Single and paired edits to a nanobody against a STAS/SEC14 domain-containing protein

The target is a STAS/SEC14 domain-containing protein from Gammaproteobacteria, and the binder is a 113-residue nanobody (VHH). Both are numbered sequentially along the chain, so antibody numbering schemes don't apply.

Target sequence: MQKRQTKAYQIQQIDQVLWVQVFGVSTLLGTEEYVRDFRTLVAPATAKPWAVVLDIRQWQPSPAQALELLKQNSVWAIANNLHHVELLLPTDELLTWQYLKATEVQKPAYLTRHIAEDEASARQFLQAAGYLKGAD

Starting binder sequence: EVQLVESGGGVVQPGGSLRLSCVASRIDLSGVSVAWYRQTPGNQRDWLATIFPPGRIFYADSVKGRFTVSRDNAKNTVYLQMNSLRPEDTALYYCRDDEYLYWGQGTLVTVSS

Predicted structure:
Amino acid sequence: MQKRQTKAYQIQQIDQVLWVQVFGVSTLLGTEEYVRDFRTLVAPATAKPWAVVLDIRQWQPSPAQALELLKQNSVWAIANNLHHVELLLPTDELLTWQYLKATEVQKPAYLTRHIAEDEASARQFLQAAGYLKGAD
Amino acid sequence: EVQLVESGGGVVQPGGSLRLSCVASRIDLSGVSVAWYRQTPGNQRDWLATIFPPGRIFYADSVKGRFTVSRDNAKNTVYLQMNSLRPEDTALYYCRDDEYLYWGQGTLVTVSS
């Protein structure tokens, strides 16, 4: 189990789930670092279907170049066996729309997405779907 | 105006059954994920089940084996069949689409003797 934490994000790989939390506004350099950490931490799971939890409740819009890196990282993740996205969204509707639009990519039919009310709800779904082992 | 409308709630004795409906207008439910939630006063909404467009269905452990989700695309409707109801199933029940983030208004289920 590997974990990476900076002041801008936290990433942890558990079972077939990559847990991602982002905070505030990202710089281009910080986003490059995030993508590198994201791919490094999930690499052991990519041989099989895996899921990502994207906790963007504290995310703020980033420069266009950083958003393009995030979009390209979604393309990479899909190409590397990403099968499910669990989203924790900010309460601000404009921020939500901006995130969803900025990260919109063509999705294969096997990719599923679920919007969670909170982390507990996300865990319940991921366990039910087989990405996360139970507490044992 | 896009609307999701839940119906079929009511009062039922323990061990009884109810079928809830989620009917959509102005969006096509066949192409989106639809989730059922429930909420008791003072608590967050609890996830119960999700049906994805290809037809795969996942259930929370608390309802697995008792609740069944189905979809009728011709009627633009998703159903929640609830069996073996218990007093702790008393709640407002909601449906939500996960593509456009619309909620229904909820339908009340009361399980009491």
């Amino acid at each position: 189990m590997q974990k990476r934490q900076t002041k801008a994000y936290q990433i942890q790989q558990i079972d077939q789930v990559l847990w991602v939390q982002v905070f505030g506004v990202s710089t281009l350099l910080g986003t490059e670092e995030y993508v590198r950490d994201f791919r490094t931490l999930v690499a052991p799971a990519t041989a099989k279907p895996w899921a990502v939890v994207l906790d963007i409740r504290q995310w703020q819009p980033s420069p266009a170049q950083a958003l393009e890196l995030l979009k390209q990282n979604s393309v990479w993740a899909i190409a590397n066996n990403l099968h499910h996205v669990e989203l924790l969204l900010p309460t601000d509707e404009l921020l939500t729309w901006q995130y969803l639009k900025a990260t919109e990519v063509q999705k294969p039919a096997y990719l599923t997405r679920h919007i969670a009310e909170d982390e507990a709800s996300a865990r319940q779904f991921l366990q039910a779907a087989g990405y996360l082992k139970g507490a044992d | 105006e896009v609307q999701l409308v839940e119906s079929g709630g009511g009062v039922v004795q323990p061990g009884g059954s109810l079928r809830l409906s989620c009917v959509a207008s102005r969006i096509d439910l066949s192409g989106v994920s639809v989730a059922w939630y429930r909420q008791t006063p003072g608590n967050q909404r609890d996830w119960l089940a999700t049906i994805f467009p290809p037809g795969r269905i996942f259930y929370a452990d608390s309802v697995k084996g008792r609740f069944t989700v189905s979809r009728d695309n011709a009627k633009n409707t998703v159903y929640l069949q609830m069996n073996s109801l218990r007093p702790e199933d008393t709640a407002l029940y909601y449906c939500r689409d996960d593509e456009y983030l619309y909620w229904g208004q909820g339908t009340l289920v009361t399980v009491s003797s």

The target site combines the strand residues H84 and T112 to I115, the loop A116 to D118, and a helical face with S121, Q124, F125, A128 and A129. That gives a histidine, a greasy patch around F125, and charges at R113 and E117.

In the starting model, binder framework residue W47 covers H114, Q124, F125 and A128, and also H-bonds to H114. In CDR2, T50 H-bonds to H114, F52 touches T112 and F125, and F58 sits over F125 and A129. In CDR3, R96 pairs with target E117, E99 pairs with target R113, and D98 and L101 lie against I115. Framework residues Y37 and W103 reach I115 and E117.

Nothing here was measured in a lab: the structures are models, and each effect is called from how a structure predictor rates the interface. "The reference" means the best design so far.

Trial 1. The edits are F to K at position 58 (CDR2) and D to S at position 98 (CDR3). With both in place, the binder is predicted to underperform the reference, which stays as the starting design. In the reference, F58 rests on F125 and A129 of the target, while D98 touches I115 and H-bonds through its backbone to R113. The double variant gives no pose reliable enough to read new contacts from. Putting a charged lysine where a phenylalanine met a greasy surface is a plausible cause, but the two edits came together and can't be separated here.

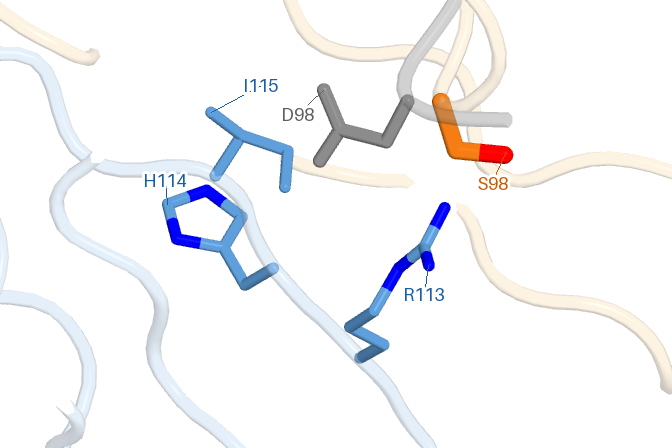
Close-up of D to S at position 98, laid onto the earlier design's pose, near target R113, H114 and I115; the old side chain is gray, the new one orange and the target's residues blue. Here and below, any dashes link polar atoms that lie close in one sampled model; the discussion ignores those that don't recur across predictions.

Trial 2. The edit is L to A at position 101, in CDR3. The variant's predicted affinity for the target increases, and it becomes the reference. L101 lies against I115 of the target; the much smaller A101 only grazes I115 and L89. Meanwhile, binder residue D98 picks up contact with H114. One inference is that a smaller side chain lets the loop settle closer, with D98 making up for the contact lost.

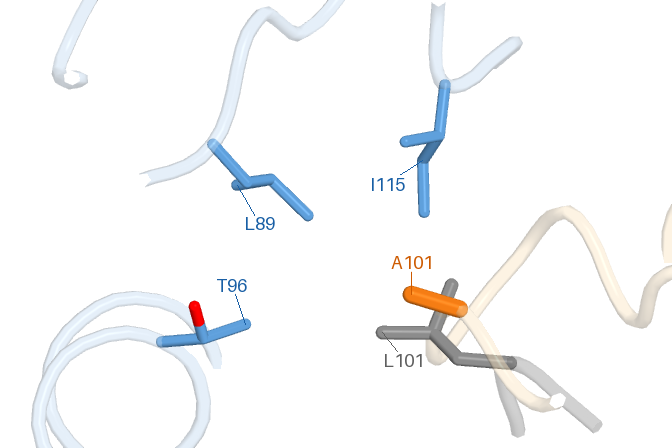
Close-up of L to A at position 101, with target residues L89, T96 and I115.

Trial 3. The edits are D to N at position 98 and E to N at position 99, neighbors in CDR3. On the target: a probable improvement, so both are carried forward. Before the change, the D98 side chain H-bonds to H114 and to the backbone of I115, and E99 forms a salt bridge with R113. Afterwards, N98 still touches H114 and I115, and N99 keeps its backbone H-bond to R113, but the salt bridge is gone. So are an H-bond from S33 to the backbone of R113 and the contact between F52 and H84. The listed contacts mostly shrink, so they don't explain the predicted gain, and the pair can't be split into separate effects.

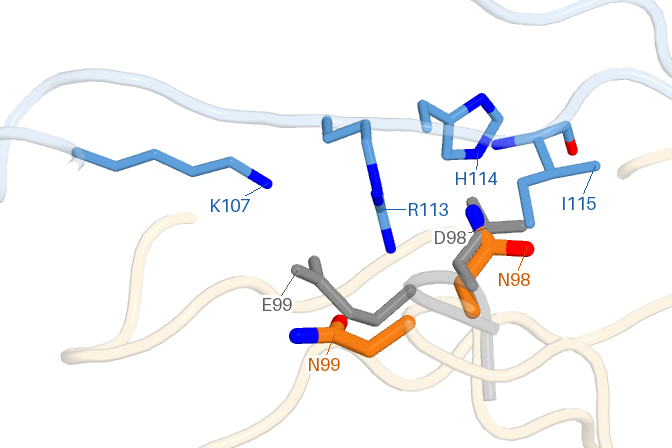
Close-up of D to N at position 98 and E to N at position 99, with target residues K107, R113, H114 and I115.

Trial 4. The edit is F to E at position 52, in CDR2. With E52 in place, the binder is predicted to outperform the reference and replaces it. F52 touches T112, H114 and F125; E52 gives up the first and last of these but H-bonds to H114. The surroundings shift too. S33 gains an H-bond to H114, T50 now meets F125, and W47 reaches S121 while losing its own contact and H-bond with H114. Y37 loses its H-bond to the backbone of I115. The likely reason for the gain is that an acidic, polar side chain suits a histidine better than a purely greasy ring does.

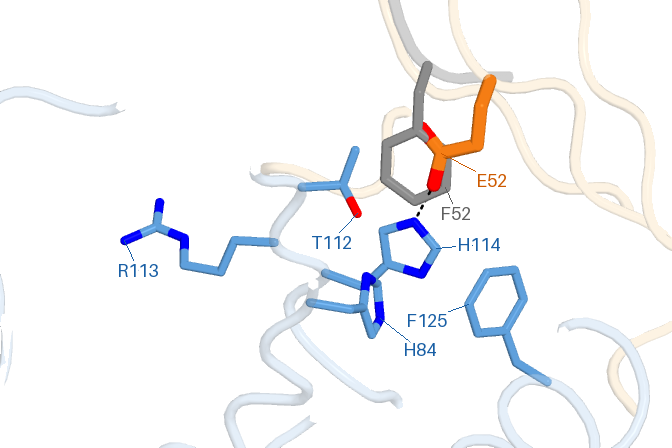
Close-up of F to E at position 52, with target residues H84, T112, R113, H114 and F125.

Trial 5. The edit is R to W at position 96, in CDR3. The variant's predicted affinity for the target drops by a large margin, and the reference is unchanged. R96 reaches the backbone of I115 with a side-chain H-bond, close to the acidic E117. For W96 the model settles on no dependable pose, so its contacts are unknown. Tryptophan has no positive charge to offer near E117, which probably counts against it.

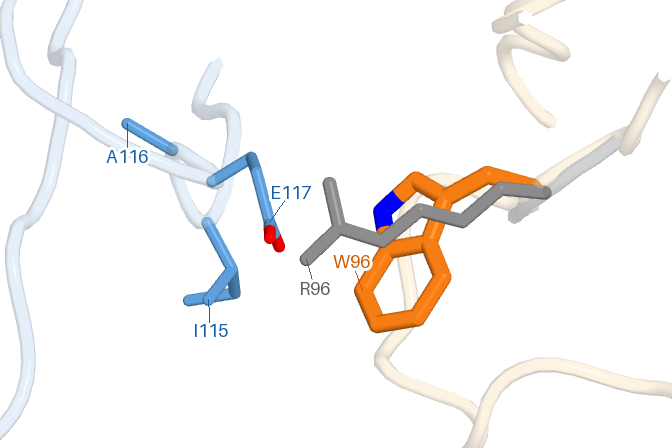
Close-up of R to W at position 96, laid onto the earlier design's pose, near target I115, A116 and E117.

Trial 6. The edit is S to G at position 33, in CDR1. On the target: a probable impairment, and a large one, so S33 stays. In the reference, S33 H-bonds to H114. Glycine has no side chain and can't replace that bond, which is the likeliest reason for the loss. The variant's pose is too uncertain to show what else moves.

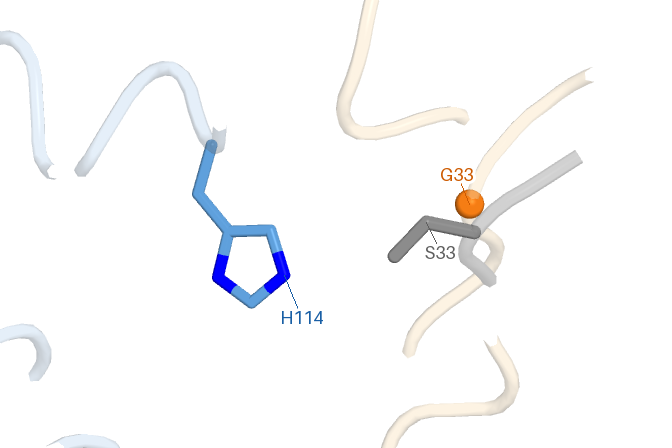
Close-up of S to G at position 33, with target residue H114.

Trial 7. The edit is Y to R at position 102, late in CDR3. With R102 in place, the binder is predicted to outperform the reference, and the edit is carried forward. Neither Y102 nor R102 holds a steady contact with the target, and the only listed change is that W47 lets go of S121. The contacts offer no explanation for this gain.

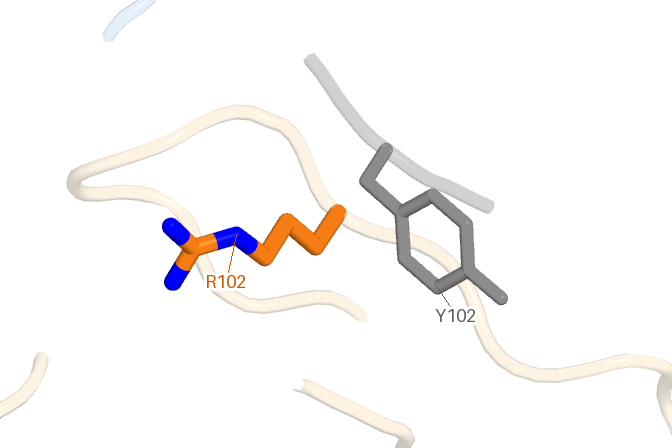
Close-up of Y to R at position 102, where no target residue is close enough to be drawn.

Trial 8. The edit is F to Y at position 58, in CDR2. The variant's predicted affinity is about maintained, and the reference stays as it was. Both side chains sit on F125, A128 and A129 of the target, though E52 loses its packing against H114. Tyrosine keeps the aromatic ring, which probably explains why so little changes.

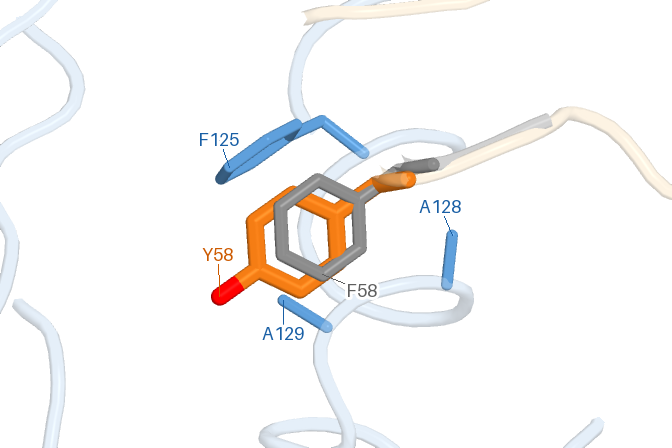
Close-up of F to Y at position 58, with target residues F125, A128 and A129.

Trial 9. The edits are F to W at position 58 and R to Y at position 96. On the target: a probable impairment, again a large one, and neither is kept. W58 still covers F125 and A129 but loses A128. Y96 keeps a side-chain H-bond to the backbone of I115 and now leans on I115 itself, yet it gives up the contact and salt bridge that R96 makes with E117. The lost charge pairing is the more obvious suspect, but this trial can't divide the blame.

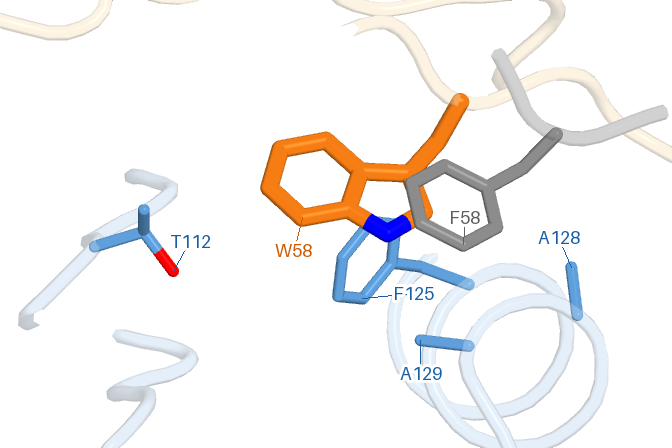
Close-up of F to W at position 58, with target residues T112, F125, A128 and A129.

Trial 10. The edit is T to P at position 50, at the start of CDR2. With P50 in place, the binder is predicted to underperform the reference, so T50 remains. Both residues touch F125. N99 gains a backbone H-bond to R113, while Y37 loses its contact with E117. These mixed changes don't clearly account for the result.

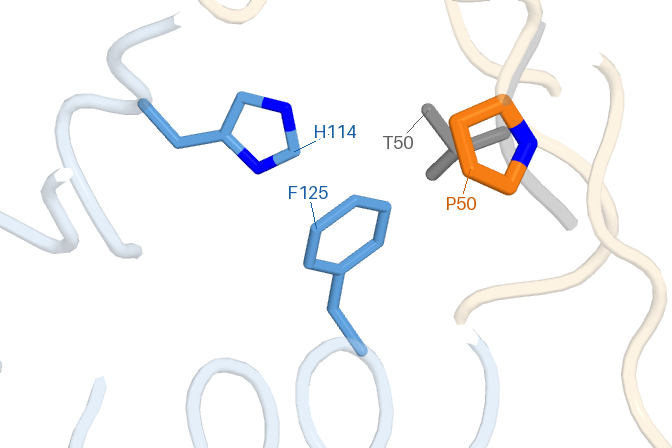
Close-up of T to P at position 50, with target residues H114 and F125.

Trial 11. The edit is Y to D at position 100, in CDR3. The variant's predicted affinity is about the same, and the reference doesn't change. Y100 only skims I115, and D100 only skims I115 and R113, although N99 gains a backbone H-bond to R113. A side chain this marginal probably has little to lose.

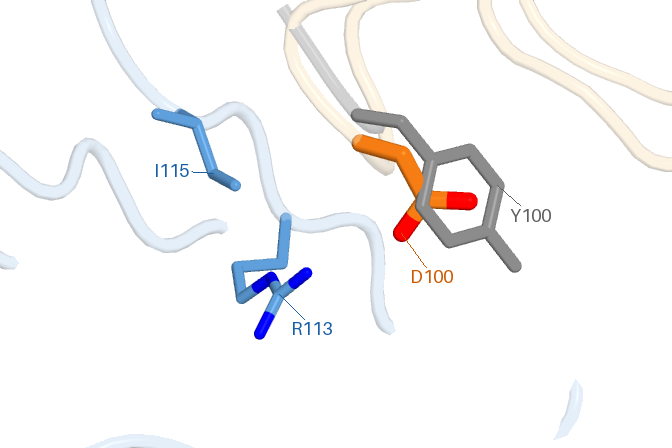
Close-up of Y to D at position 100, with target residues R113 and I115.

Trial 12. The edit is A to F at position 101, in CDR3. On the target: a probable impairment, and a large one; A101 stays. The alanine sits against I115, while the phenylalanine variant yields no trustworthy pose. A large ring in a spot held by a small side chain may simply be too bulky, which fits the predicted gain when leucine was trimmed to alanine.

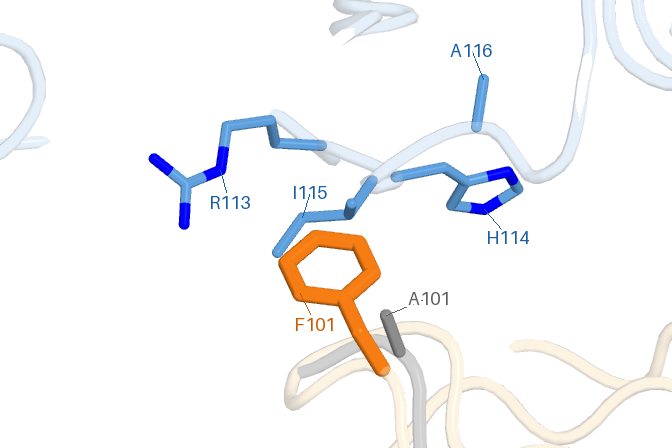
Close-up of A to F at position 101, laid onto the earlier design's pose, near target R113, H114, I115 and A116.

Trial 13. The edit is R to A at position 96, in CDR3. With A96 in place, the binder is predicted to fall far short of the reference, which is retained. R96 H-bonds to the backbone of I115 and forms a salt bridge with E117. Alanine's short, uncharged side chain can do neither, a likely reason for the drop. No reliable pose shows what takes their place.

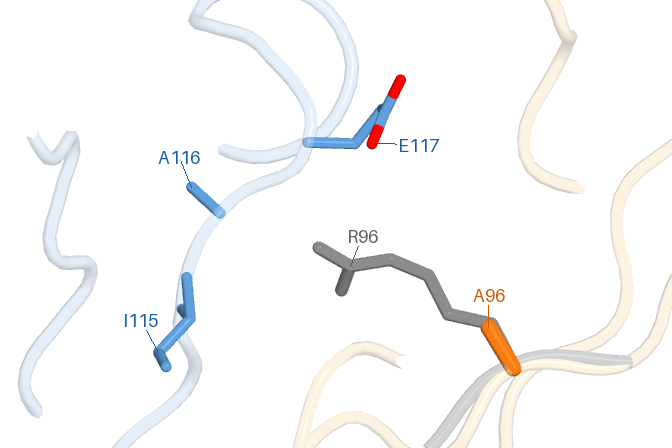
Close-up of R to A at position 96, laid onto the earlier design's pose, near target I115, A116 and E117.

Trial 14. The edit is S to Y at position 33, in CDR1. The variant's predicted affinity decreases sharply, and S33 is kept. Tyrosine also carries a hydroxyl, but on a far larger side chain, so size is the probable problem beside H114. The pose is too unsure to confirm it.

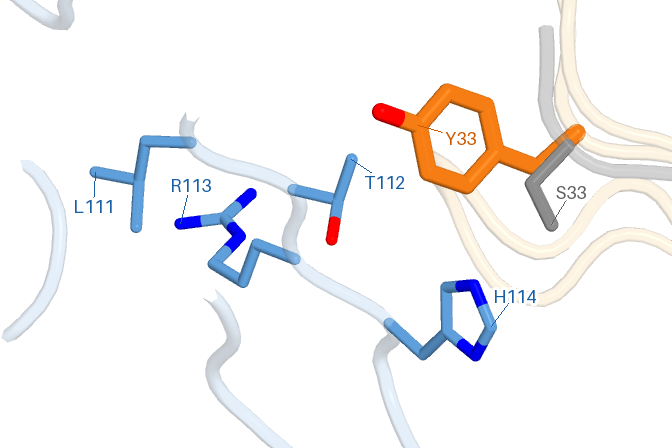
Close-up of S to Y at position 33, with target residues L111, T112, R113 and H114.

Trial 15. The edit is T to K at position 50, in CDR2. On the target: a probable impairment, large in size, and T50 stays. T50 rests against F125. Lysine brings length and a positive charge to that greasy neighbor, a poor match on general grounds, though the model gives no firm pose to check.

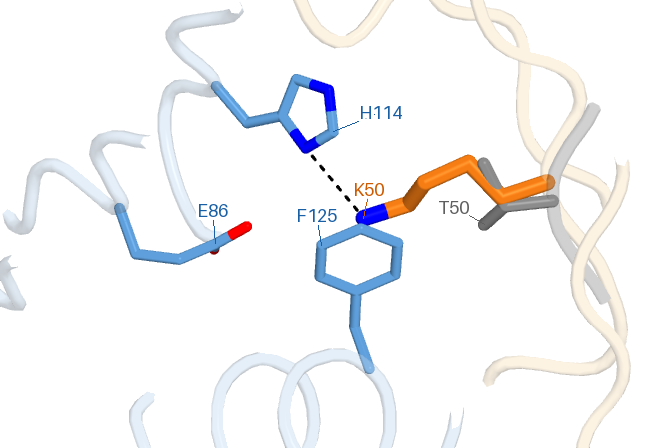
Close-up of T to K at position 50, with target residues E86, H114 and F125.

Trial 16. The edit is F to I at position 58, in CDR2. With I58 in place, the binder is predicted to match the reference, which is left alone. Isoleucine covers the same F125, A128 and A129, and R56 gains a side-chain H-bond to the backbone of A129. The patch seems to need a greasy side chain more than an aromatic one.

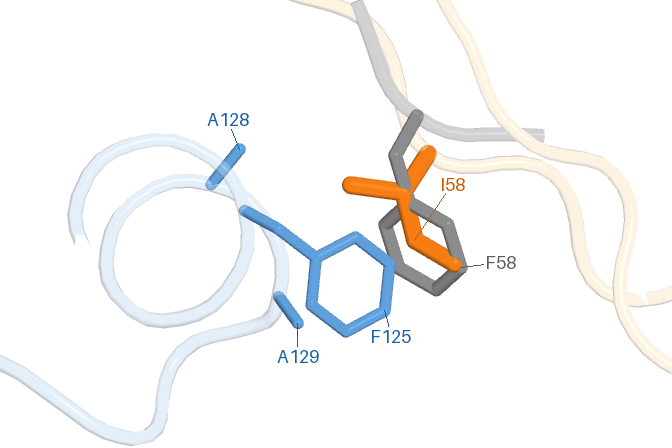
Close-up of F to I at position 58, with target residues F125, A128 and A129.

Trial 17. The edit is S to N at position 33, in CDR1. The variant's predicted affinity decreases, and the reference stands. N33 touches H114 but doesn't keep serine's H-bond to it, and E52 loses its packing on the same histidine. Being polar is apparently not enough here; the larger asparagine seems to fit less well.

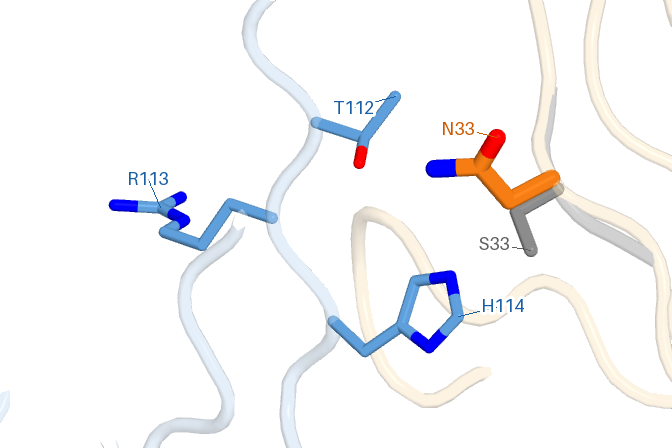
Close-up of S to N at position 33, with target residues T112, R113 and H114.

The overall best is therefore the design from trial 7, which carries L101A, D98N, E99N, F52E and Y102R. It is predicted to be far better than the start, with a confidently modelled interface.

Final binder sequence: EVQLVESGGGVVQPGGSLRLSCVASRIDLSGVSVAWYRQTPGNQRDWLATIEPPGRIFYADSVKGRFTVSRDNAKNTVYLQMNSLRPEDTALYYCRDNNYARWGQGTLVTVSS

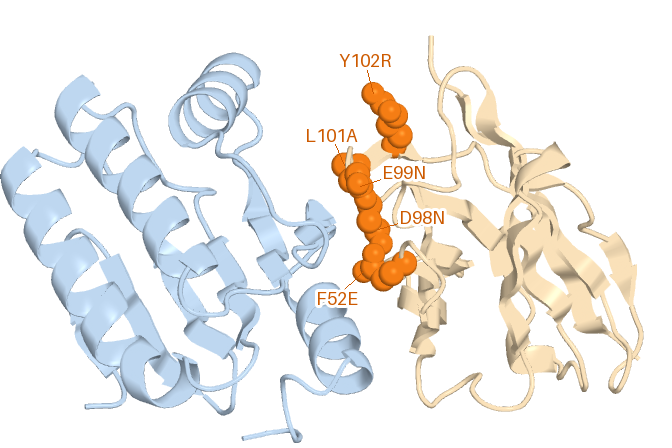
The whole final complex, with the target in pale blue, the binder in pale orange, and the side chains that differ from the start as orange spheres.

What does this target want from a binder? The predictions favor a small hydroxyl side chain at 33, where serine H-bonds to H114 and glycine, asparagine and tyrosine all do worse. They favor glutamate over phenylalanine at 52, facing the same histidine. At 96 they favor arginine, which bridges I115 and E117: tryptophan and alanine each fail there alone, and tyrosine fails alongside a second edit.

Position 58 wants a greasy side chain over F125, A128 and A129. Phenylalanine, tyrosine and isoleucine are about equal, while lysine and tryptophan were tried only in losing pairs, so their own effects remain open. Position 50 is best left as threonine beside F125, since proline and lysine both rank lower. Position 101 should stay small against I115, with alanine ahead of both leucine and phenylalanine.

Asparagine at 98 and 99 is favored as a pair, without a clear reason or a split between them. Arginine at 102 is favored too, but its contacts don't say why. Position 100 tolerates change, at least from tyrosine to aspartate. Y37, W47 and W103 also line the modelled interface, but were never varied, so their importance is untested. The main things to avoid are losing the positive charge at 96, adding bulk at 33 or 101, and placing a lysine at 50.